# Side-chain edits to a minibinder against an ascorbate-specific PTS EIIA component

## The starting design

The starting design was a 64-residue minibinder that laid two helices against the ascorbate-specific PTS system EIIA component from Mycoplasmatota. Every structure and effect described here was predicted by computer, with nothing measured in the laboratory.

Target sequence: MSVNLLTSLKENDSILINQTASNWQDAVKISCQPLLDKGLISTEYVHAIIQSTIENGPYYILAPFLAMPHAEAGKGVFGNGFSLVVFNKPFYFEADSRPVQILITLAATNSDIHTSVALPQIVAAFEDVANIEKIKNAQSKEEIISLLEKVDFSKYLET

Starting binder sequence: MDRASELALNFLESFLHDYLKSSSEDAEREMRTVWRNAKIALGEDPDEEATPESVRRLLRKYGV

Co-folded model of the target and the binder:
């Protein structure tokens, strides 16, 4: 497996809780910062996410409270990785009434990793609605790690 | 329909829209992969051909 979701979060120190965003653009920037700090993405990728959201709307809202910011694979992406960021209170994308409080940000160096490897792992992590609530209300990143340790990230990968 | 299938179908809807806007080889390949992911989650045939029409039909079948 070219990237594992939980391993990436741990190795990149990319789980943040109790974050405060002034708006959705700030929320996206906050969620990308751990990946920027590790050199997995450039500011080009961050701007691409924001621009795509402006042009197309927040097409990456996955469920109540949960969204997956991403842009075109490989542009401004130098390594595969994830961040998981929990905000203190829900925020909203412009002209959209769906609340978001968890951002799982995906960086993939190519389309195949993006769609064949990364997306199925996000499905495995969040198929249980209880996981969204537990992550949203987590008191520490260690609680989130312990929860994700129970996930079978290979469940929806093709063999 | 379970949660995994809901997530996978939401991805499929998004990638269909991307393909309809760009028609690029990358967008088509992404849509086909996400189609396969959705079919696997649903327990349906992942080797059925993915076209804009069959994708729309699948989305309608499941209320997306």
């Amino acid at each position: 497996m070219s990237v594992n979701l939980l391993t990436s979060l741990k190795e990149n120190d990319s789980i943040l809780i109790n974050q405060t965003a002034s708006n959705w653009q700030d929320a996206v920037k906050i969620s990308c910062q751990p990946l920027l700090d590790k050199g997995l993405i450039s500011t080009e990728y961050v701007h691409a996410i924001i621009q795509s959201t402006i042009e197309n709307g927040p097409y990456y809202i996955l469920a109540p409270f949960l969204a997956m910011p991403h842009a075109e694979a490989g542009k401004g992406v130098f390594g595969n990785g994830f961040s998981l960021v929990v905000f203190n209170k829900p925020f909203y994308f412009e002209a959209d009434s769906r609340p978001v409080q968890i951002l799982i940000t995906l960086a993939a160096t190519n389309s195949d990793i993006h769609t064949s490897v990364a997306l199925p792992q996000i499905v495995a992590a969040f198929e249980d609605v209880a996981n969204i609530e537990k992550i949203k209300n987590a008191q520490s990143k260690e609680e989130i790690i312990s929860l994700l340790e129970k996930v079978d990230f290979s469940k929806y990968l093709e063999t | 329909m379970d949660r995994a299938s809901e997530l996978a179908l939401n991805f499929l809807e998004s990638f269909l829209h991307d393909y309809l806007k760009s028609s690029s080889e990358d967008a088509e390949r992404e849509m086909r992969t996400v189609w396969r992911n959705a079919k696997i989650a649903l327990g349906e045939d992942p080797d059925e051909e993915a076209t804009p029409e069959s994708v729309r039909r699948l989305l309608r079948k499941y209320g997306v």

On binder helix 1, Arg3 lay against target Glu127 and Val129, and Ala4 against target Glu127 and Tyr156. Binder Leu7, Phe11 and Phe15 followed on successive turns, covering a largely hydrophobic surface formed by target Leu62, Met68, Thr115, Leu119 and Val123.

On helix 2, binder Glu30, Thr33 and Val34 gathered around target Thr115, whose backbone made a hydrogen bond with binder Asn37. Target Glu158 formed a salt bridge with binder Arg36 and also touched binder Ile40.

A script chose the edits. Each candidate was built from, and compared with, the best design so far, called the baseline. All edited positions belong to the binder.

## Phe11Trp

Phe11Trp was predicted to be strongly deleterious. The phenylalanine had nestled among target Leu62, Met68, Leu119 and Val123, whereas the tryptophan candidate could not be placed reliably on the target. The larger indole may have exceeded the room in this hydrophobic patch.

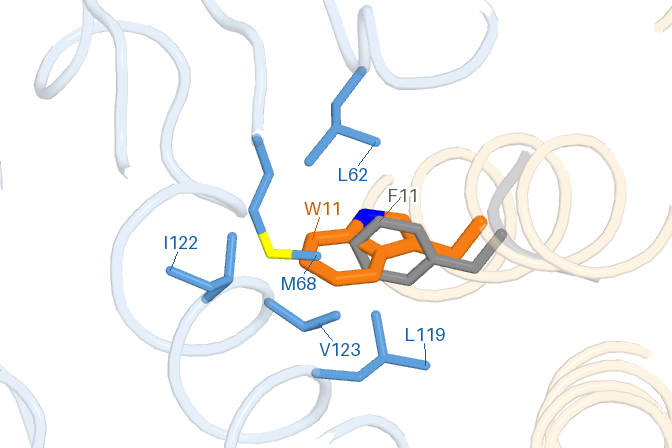
Phe11Trp is shown with the old side chain in gray, the new one in orange, and target residues including Leu62, Met68 and Leu119 in blue. In every panel, a dashed line is a polar contact in that particular model; only those that persist from model to model count as bonds in the text.

## Val34Glu

Predicted binding was weaker with Val34Glu. Valine had rested against target Thr115, and with glutamate no dependable arrangement of the complex emerged. One possible reason was the cost of partly burying a charge where a small nonpolar group had been.

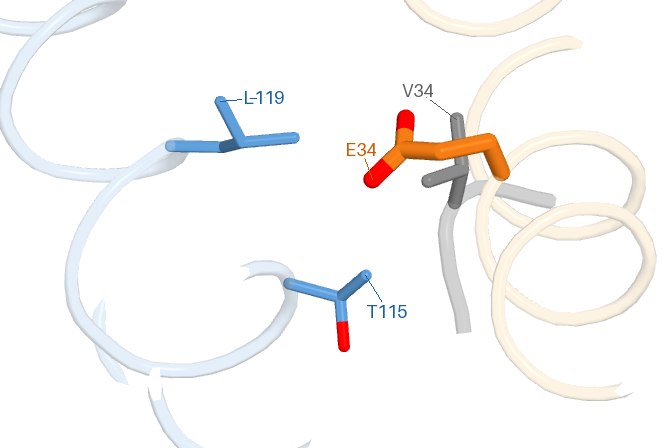
Val34Glu is shown beside target Thr115 and Leu119.

## Arg3Gln

Arg3Gln gave a large predicted gain and became the baseline. Glutamine kept the contacts that arginine had made with target Glu127 and Val129, and added a hydrogen bond to the backbone of target Phe126. Arginine had formed no salt bridge despite the nearby glutamate, so its charge may have contributed little, while the shorter amide appeared well placed to anchor the start of helix 1.

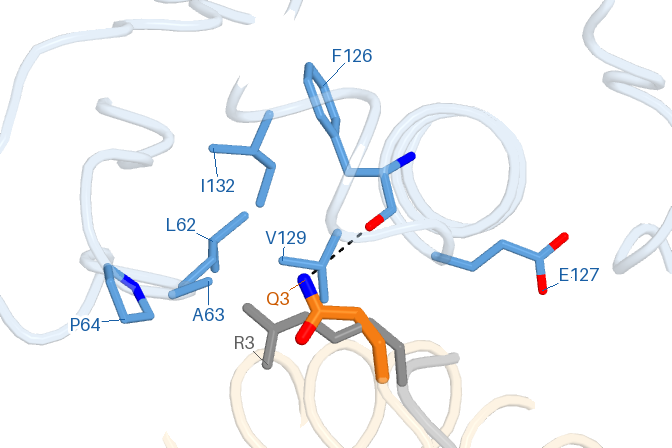
Arg3Gln appears with target Phe126, Glu127, Val129 and their neighbors.

## Gln3Tyr and Lys21Leu

Together, Gln3Tyr and Lys21Leu produced a large predicted loss. Tyrosine preserved the glutamine's contacts, including the bond to the target Phe126 backbone, and also reached target Ala63. Farther along helix 1, leucine replaced the lysine's hydrogen bond to target Asn56 with packing against Asn56 and Tyr59.

Elsewhere, binder Asp26 and Glu30 gained contacts with target Ser111 and His114, respectively, while binder Ala4, Leu7 and Val34 lost theirs with target Tyr156, Phe126 and Thr115. Either the bulky ring or the missing lysine bond could have been responsible, and neither edit was kept.

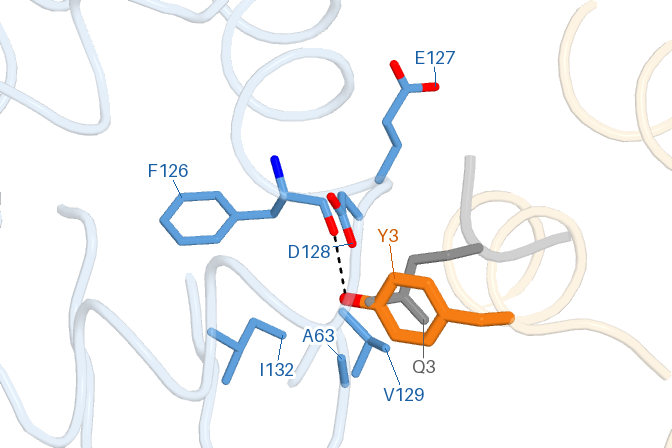
Gln3Tyr is drawn near target Ala63, Phe126, Glu127 and Val129.

## Phe11Met and Asp26Glu

The pairing of Phe11Met with Asp26Glu was predicted to be beneficial, and both edits entered the baseline. Methionine retained packing against target Leu62, Leu119, Ile122 and Val123, though not Met68. On helix 2, the aspartate had lacked a consistent partner, but the longer glutamate reached target Ser111 and hydrogen-bonded to it. Binder Glu30 gained a bond to the same serine.

A flexible side chain may have fitted the hydrophobic patch more easily than a ring, or the new bonds may have steadied helix 2. Neither edit was tested alone.

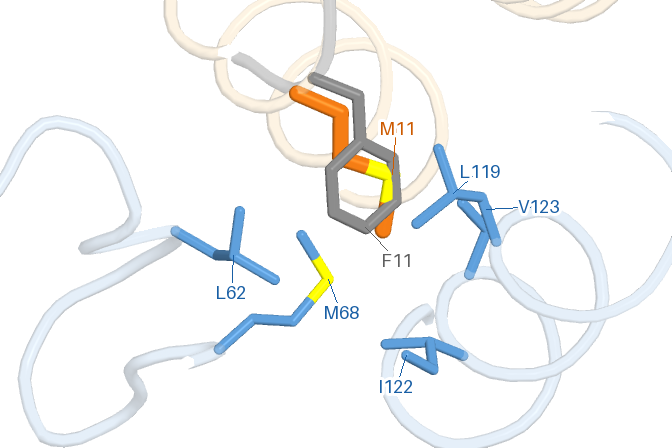
Phe11Met is shown among target Leu62, Met68, Leu119, Ile122 and Val123.

## Leu7Tyr

With Leu7Tyr, predicted binding was much weaker. Leucine had fitted against target Leu62, Val123 and Phe126, and its replacement left the binder's position uncertain. A long, rigid ring ending in a hydroxyl was probably a poor match for this nonpolar site.

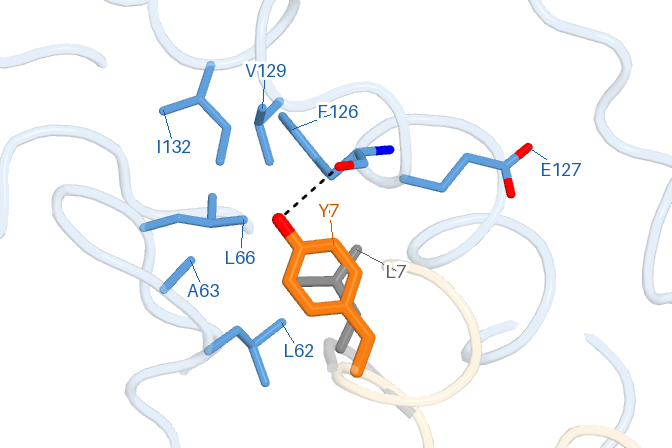
Leu7Tyr appears beside target Leu62, Ala63, Leu66 and Phe126.

## Leu7Thr and Val34Ile

The candidate carrying Leu7Thr and Val34Ile suffered a large predicted loss. No trustworthy pose was obtained, so the fate of the leucine's hydrophobic contacts and of the valine's contact with target Thr115 was unknown. Threonine, being shorter and more polar than leucine, may have left its site underfilled, although a cost from the isoleucine could not be excluded.

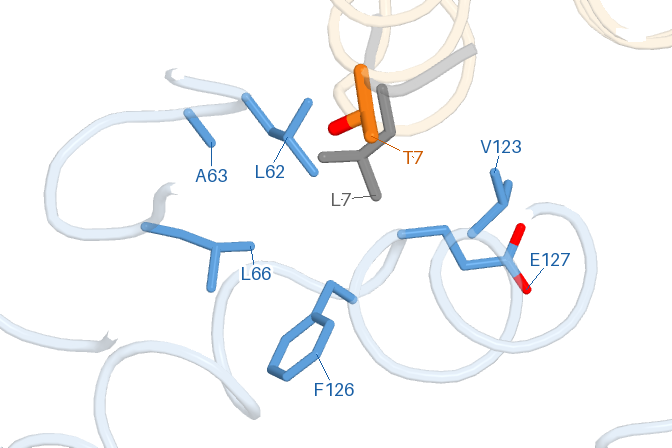
Leu7Thr is drawn with target Leu62, Val123, Phe126 and nearby residues.

## Val34Asn

Val34Asn was predicted to be highly deleterious. Where valine had sat against target Thr115, asparagine only grazed that residue and target Leu119. Taken with the earlier glutamate, this suggested that the position needed nonpolar packing and offered a polar group little in return for shedding its water.

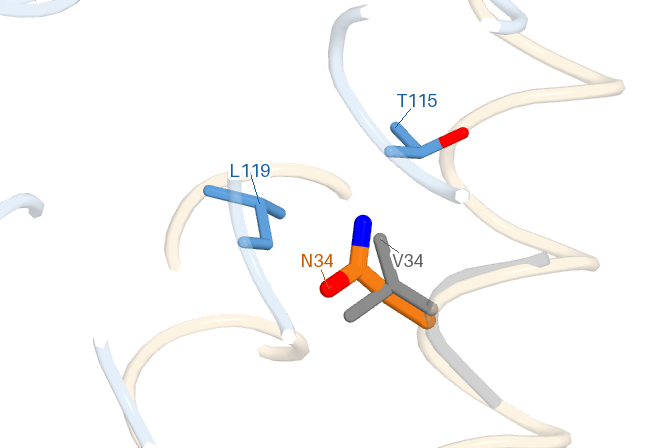
Val34Asn is shown next to target Thr115 and Leu119.

## Leu7Val and Ser14Ala

Combining Leu7Val with Ser14Ala made predicted binding far weaker. Valine merely brushed target Leu62 and Phe126 and no longer met Val123, whereas alanine maintained the serine's contact with target Tyr59. Binder Gln3 also lost its backbone hydrogen bond, and binder Ala4 and Phe15 lost packing with target Tyr156 and Thr115, respectively. The pattern suggested that valine was too short to seat helix 1, but its effect was not isolated.

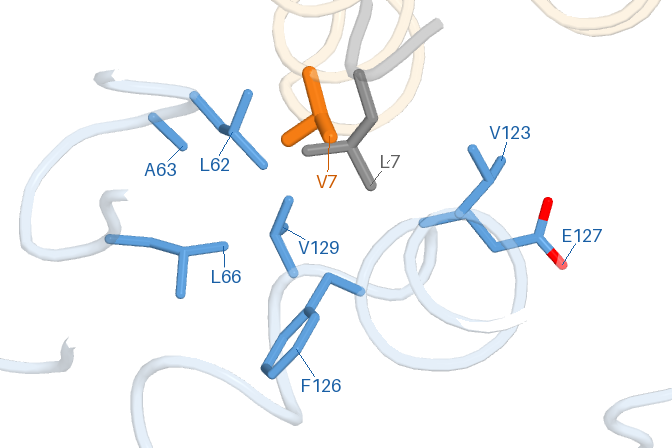
Leu7Val appears with target Leu62, Ala63, Val123 and Phe126.

## Ala8Asn and Met11Tyr

Ala8Asn and Met11Tyr jointly brought a large predicted loss. Position 8 made only glancing contact with target Val123 before and after. Tyrosine at position 11 kept target Leu62 and Leu119 and picked up Met68, but gave up Ile122 and Val123. A new hydrogen bond from binder Ser14 to the target Tyr59 backbone did not compensate. As with tryptophan, a larger, partly polar ring may have suited the patch poorly, though the asparagine could also have contributed.

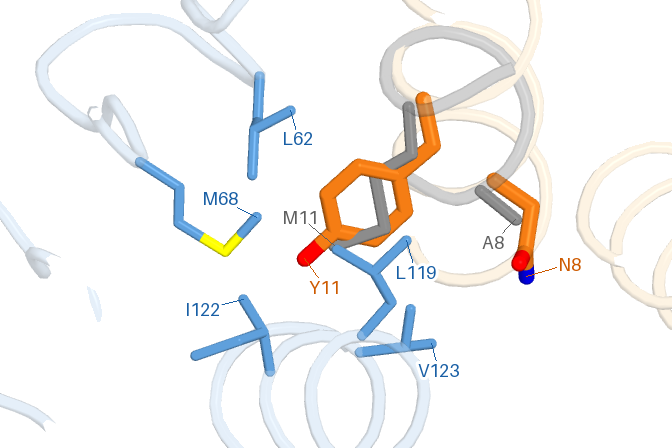
Met11Tyr and Ala8Asn are shown with target Leu62, Met68, Leu119, Ile122 and Val123.

## Leu7Phe

Predicted binding fell sharply with Leu7Phe. The ring touched the leucine's partners, target Leu62, Val123 and Phe126, as well as Ala63 and Glu127, but the binder shifted. New contacts appeared, including a hydrogen bond from binder Glu26 to the target Ala73 backbone, while binder Gln3 lost its bond to target Phe126 and its packing with Glu127. The extra bulk seemed to be accommodated only by dislodging the start of helix 1.

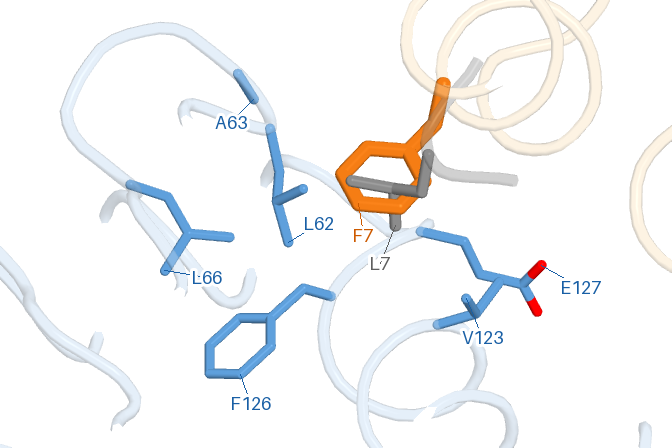
Leu7Phe is drawn among target Leu62, Ala63, Val123, Phe126 and Glu127.

## Glu30His

Glu30His was predicted to be markedly deleterious. Histidine still touched and hydrogen-bonded to target Ser111, but lacked the glutamate's contact with target Thr115. That packing or the negative charge may have mattered, although so modest a change in contacts did not fully explain the size of the effect.

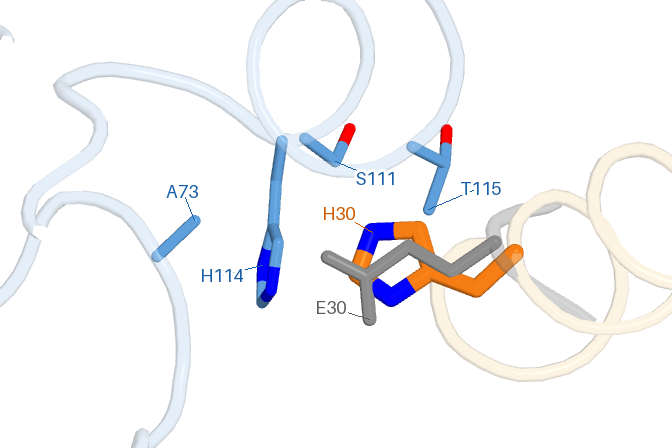
Glu30His appears near target Ala73, Ser111, His114 and Thr115.

## Asn37Gln

Predicted binding was stronger with Asn37Gln, which was carried into the baseline. Both amides hydrogen-bonded to the backbone of target Thr115. Binder Glu13 gained a contact with target Tyr59, while binder Ala4, Thr33 and Ile40 lost packing with target Tyr156, Ser116 and Glu158, respectively. The extra methylene may have let the helices settle differently while preserving the bond, but the contacts gave no clear explanation.

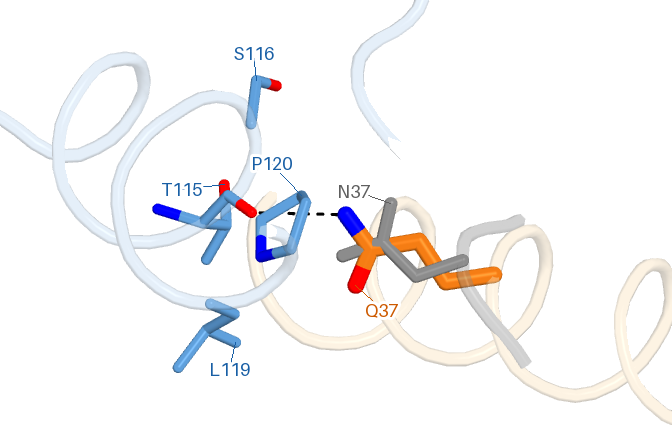
Asn37Gln is shown with target Thr115, Ser116, Leu119 and Pro120.

## His17Ile

His17Ile was predicted to be neutral, and the baseline stood. Isoleucine lay against target Tyr59, as histidine had, and also reached target Asn56. Binder Asp18 gained a hydrogen bond to that tyrosine as binder Glu13 lost touch with it, and binder Gln37 met target Pro120. These exchanges appeared roughly to cancel.

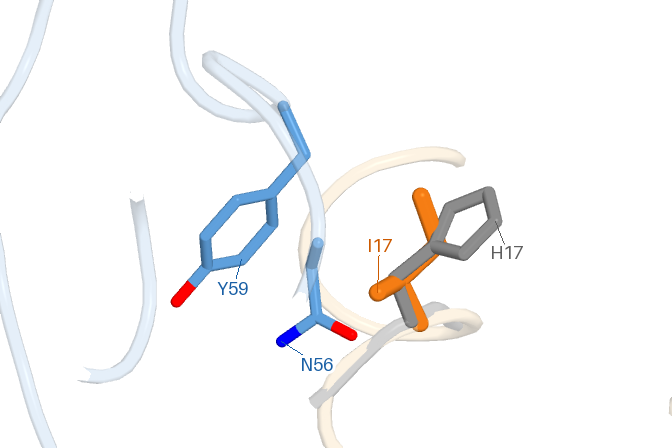
His17Ile is drawn beside target Asn56 and Tyr59.

## Ala41Ile

Ala41Ile left predicted binding essentially unchanged and was not retained. Alanine had made no lasting contact, whereas isoleucine extended from helix 2 to target Tyr156. Again binder Gln37 gained target Pro120 and binder Glu13 lost target Tyr59. Added hydrophobic contact at this edge of the interface seemed to be worth little.

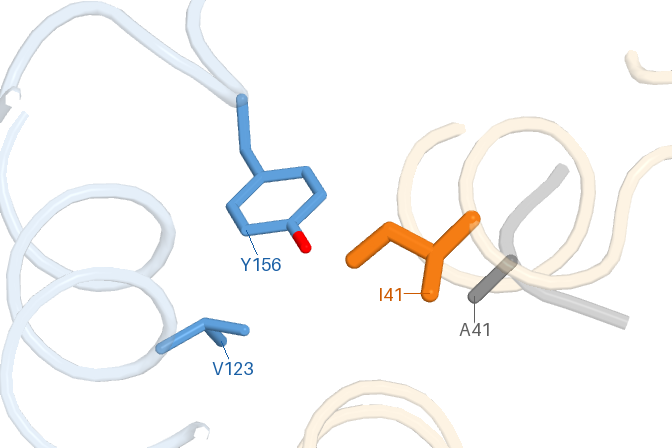
Ala41Ile appears with target Val123 and Tyr156.

## Ala4Leu

Ala4Leu brought neither a predicted gain nor a loss, so alanine stayed. It had only skimmed target Val123, Glu127 and Tyr156, while leucine made fuller contact with the tyrosine. Binder Leu7 also reached target Glu127, and binder Glu30 bonded to target His114. As at position 41, packing against target Tyr156 appeared to be tolerated without being useful.

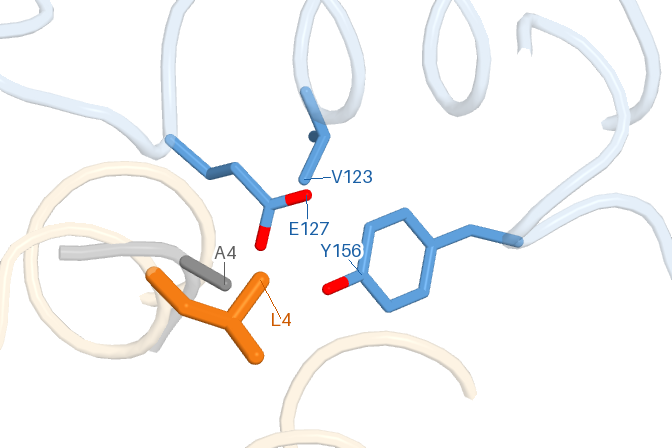
Ala4Leu is shown near target Val123, Glu127 and Tyr156.

## Thr33Ser

The predicted effect of Thr33Ser was neutral, and the edit was not adopted. Threonine's packing against target Thr115 gave way to hydrogen bonds from serine to target Thr115 and Ser116, and binder Glu30 gained a bond to target His114. Because such bonds compete with water, they may only have offset the loss of the methyl group.

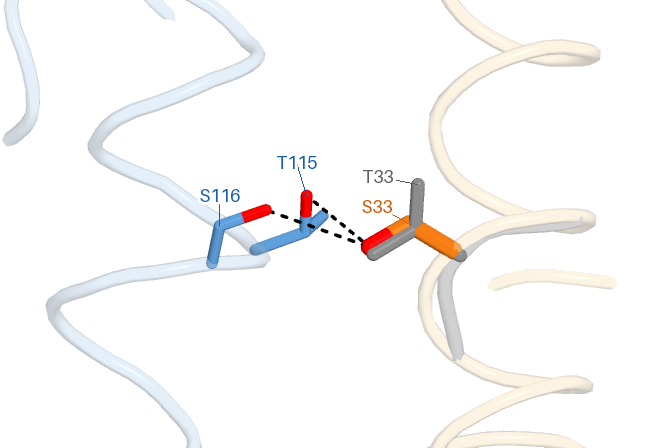
Thr33Ser is drawn alongside target Thr115 and Ser116.

## His17Trp

His17Trp resulted in a predicted loss, leaving the baseline in place. Both rings rested against target Tyr59, so the contacts did not account for the difference. Since isoleucine had been tolerated, the size of the indole was a possible cause.

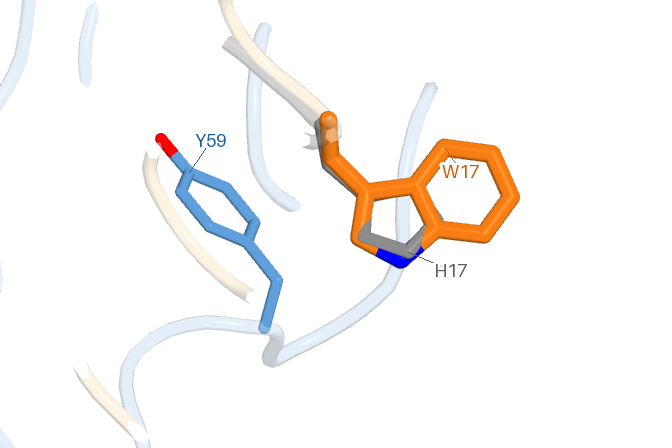
His17Trp is shown beside target Tyr59.

## The final design

The best design overall was the Asn37Gln candidate, which also carried Arg3Gln, Phe11Met and Asp26Glu. Its predicted binding was much stronger than that of the starting design, and its interface was modelled with confidence.

Final binder sequence: MDQASELALNMLESFLHDYLKSSSEEAEREMRTVWRQAKIALGEDPDEEATPESVRRLLRKYGV

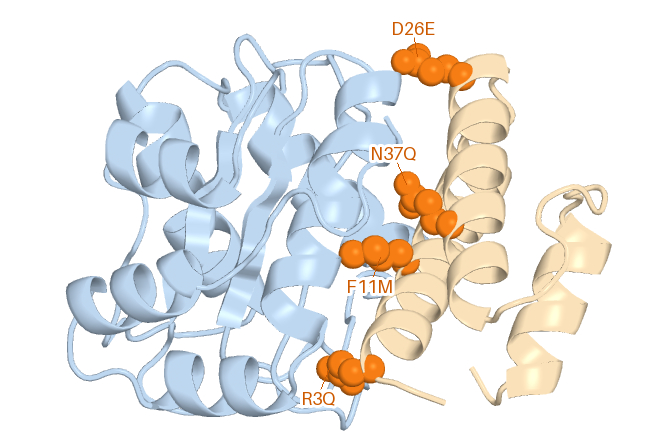
The whole final complex is shown with the target in pale blue, the binder in pale orange, and the side chains that differ from the start as orange spheres.

## What the target wants from a binder

The predictions favored a closely fitted hydrophobic center on helix 1. Binder Leu7, against target Leu62, Val123 and Phe126, outperformed both aromatic replacements, and candidates with smaller residues there also fared badly, albeit with second edits. Position 11 accommodated methionine or phenylalanine, with binder Phe15 continuing the surface over target Thr115 and Leu119.

Around this center, the predictions favored polar side chains of suitable reach. The clearest case was binder Gln3, bonded to the target Phe126 backbone, followed by binder Gln37, bonded to the target Thr115 backbone. Glutamates at binder positions 26 and 30 engaged target Ser111, although Glu26 was only assessed together with Met11 and lay near the like charge of target Glu72. Binder Asn10 and Asp18 bonded to the target Leu62 backbone and target His70, respectively, but were never varied.

Extra contacts from binder positions 4, 17, 33 and 41 brought no predicted benefit. The predictions favored keeping leucine at position 7 and a small nonpolar residue at 34, and avoiding histidine at 30, tryptophan at 11 or 17, and probably tyrosine at 11.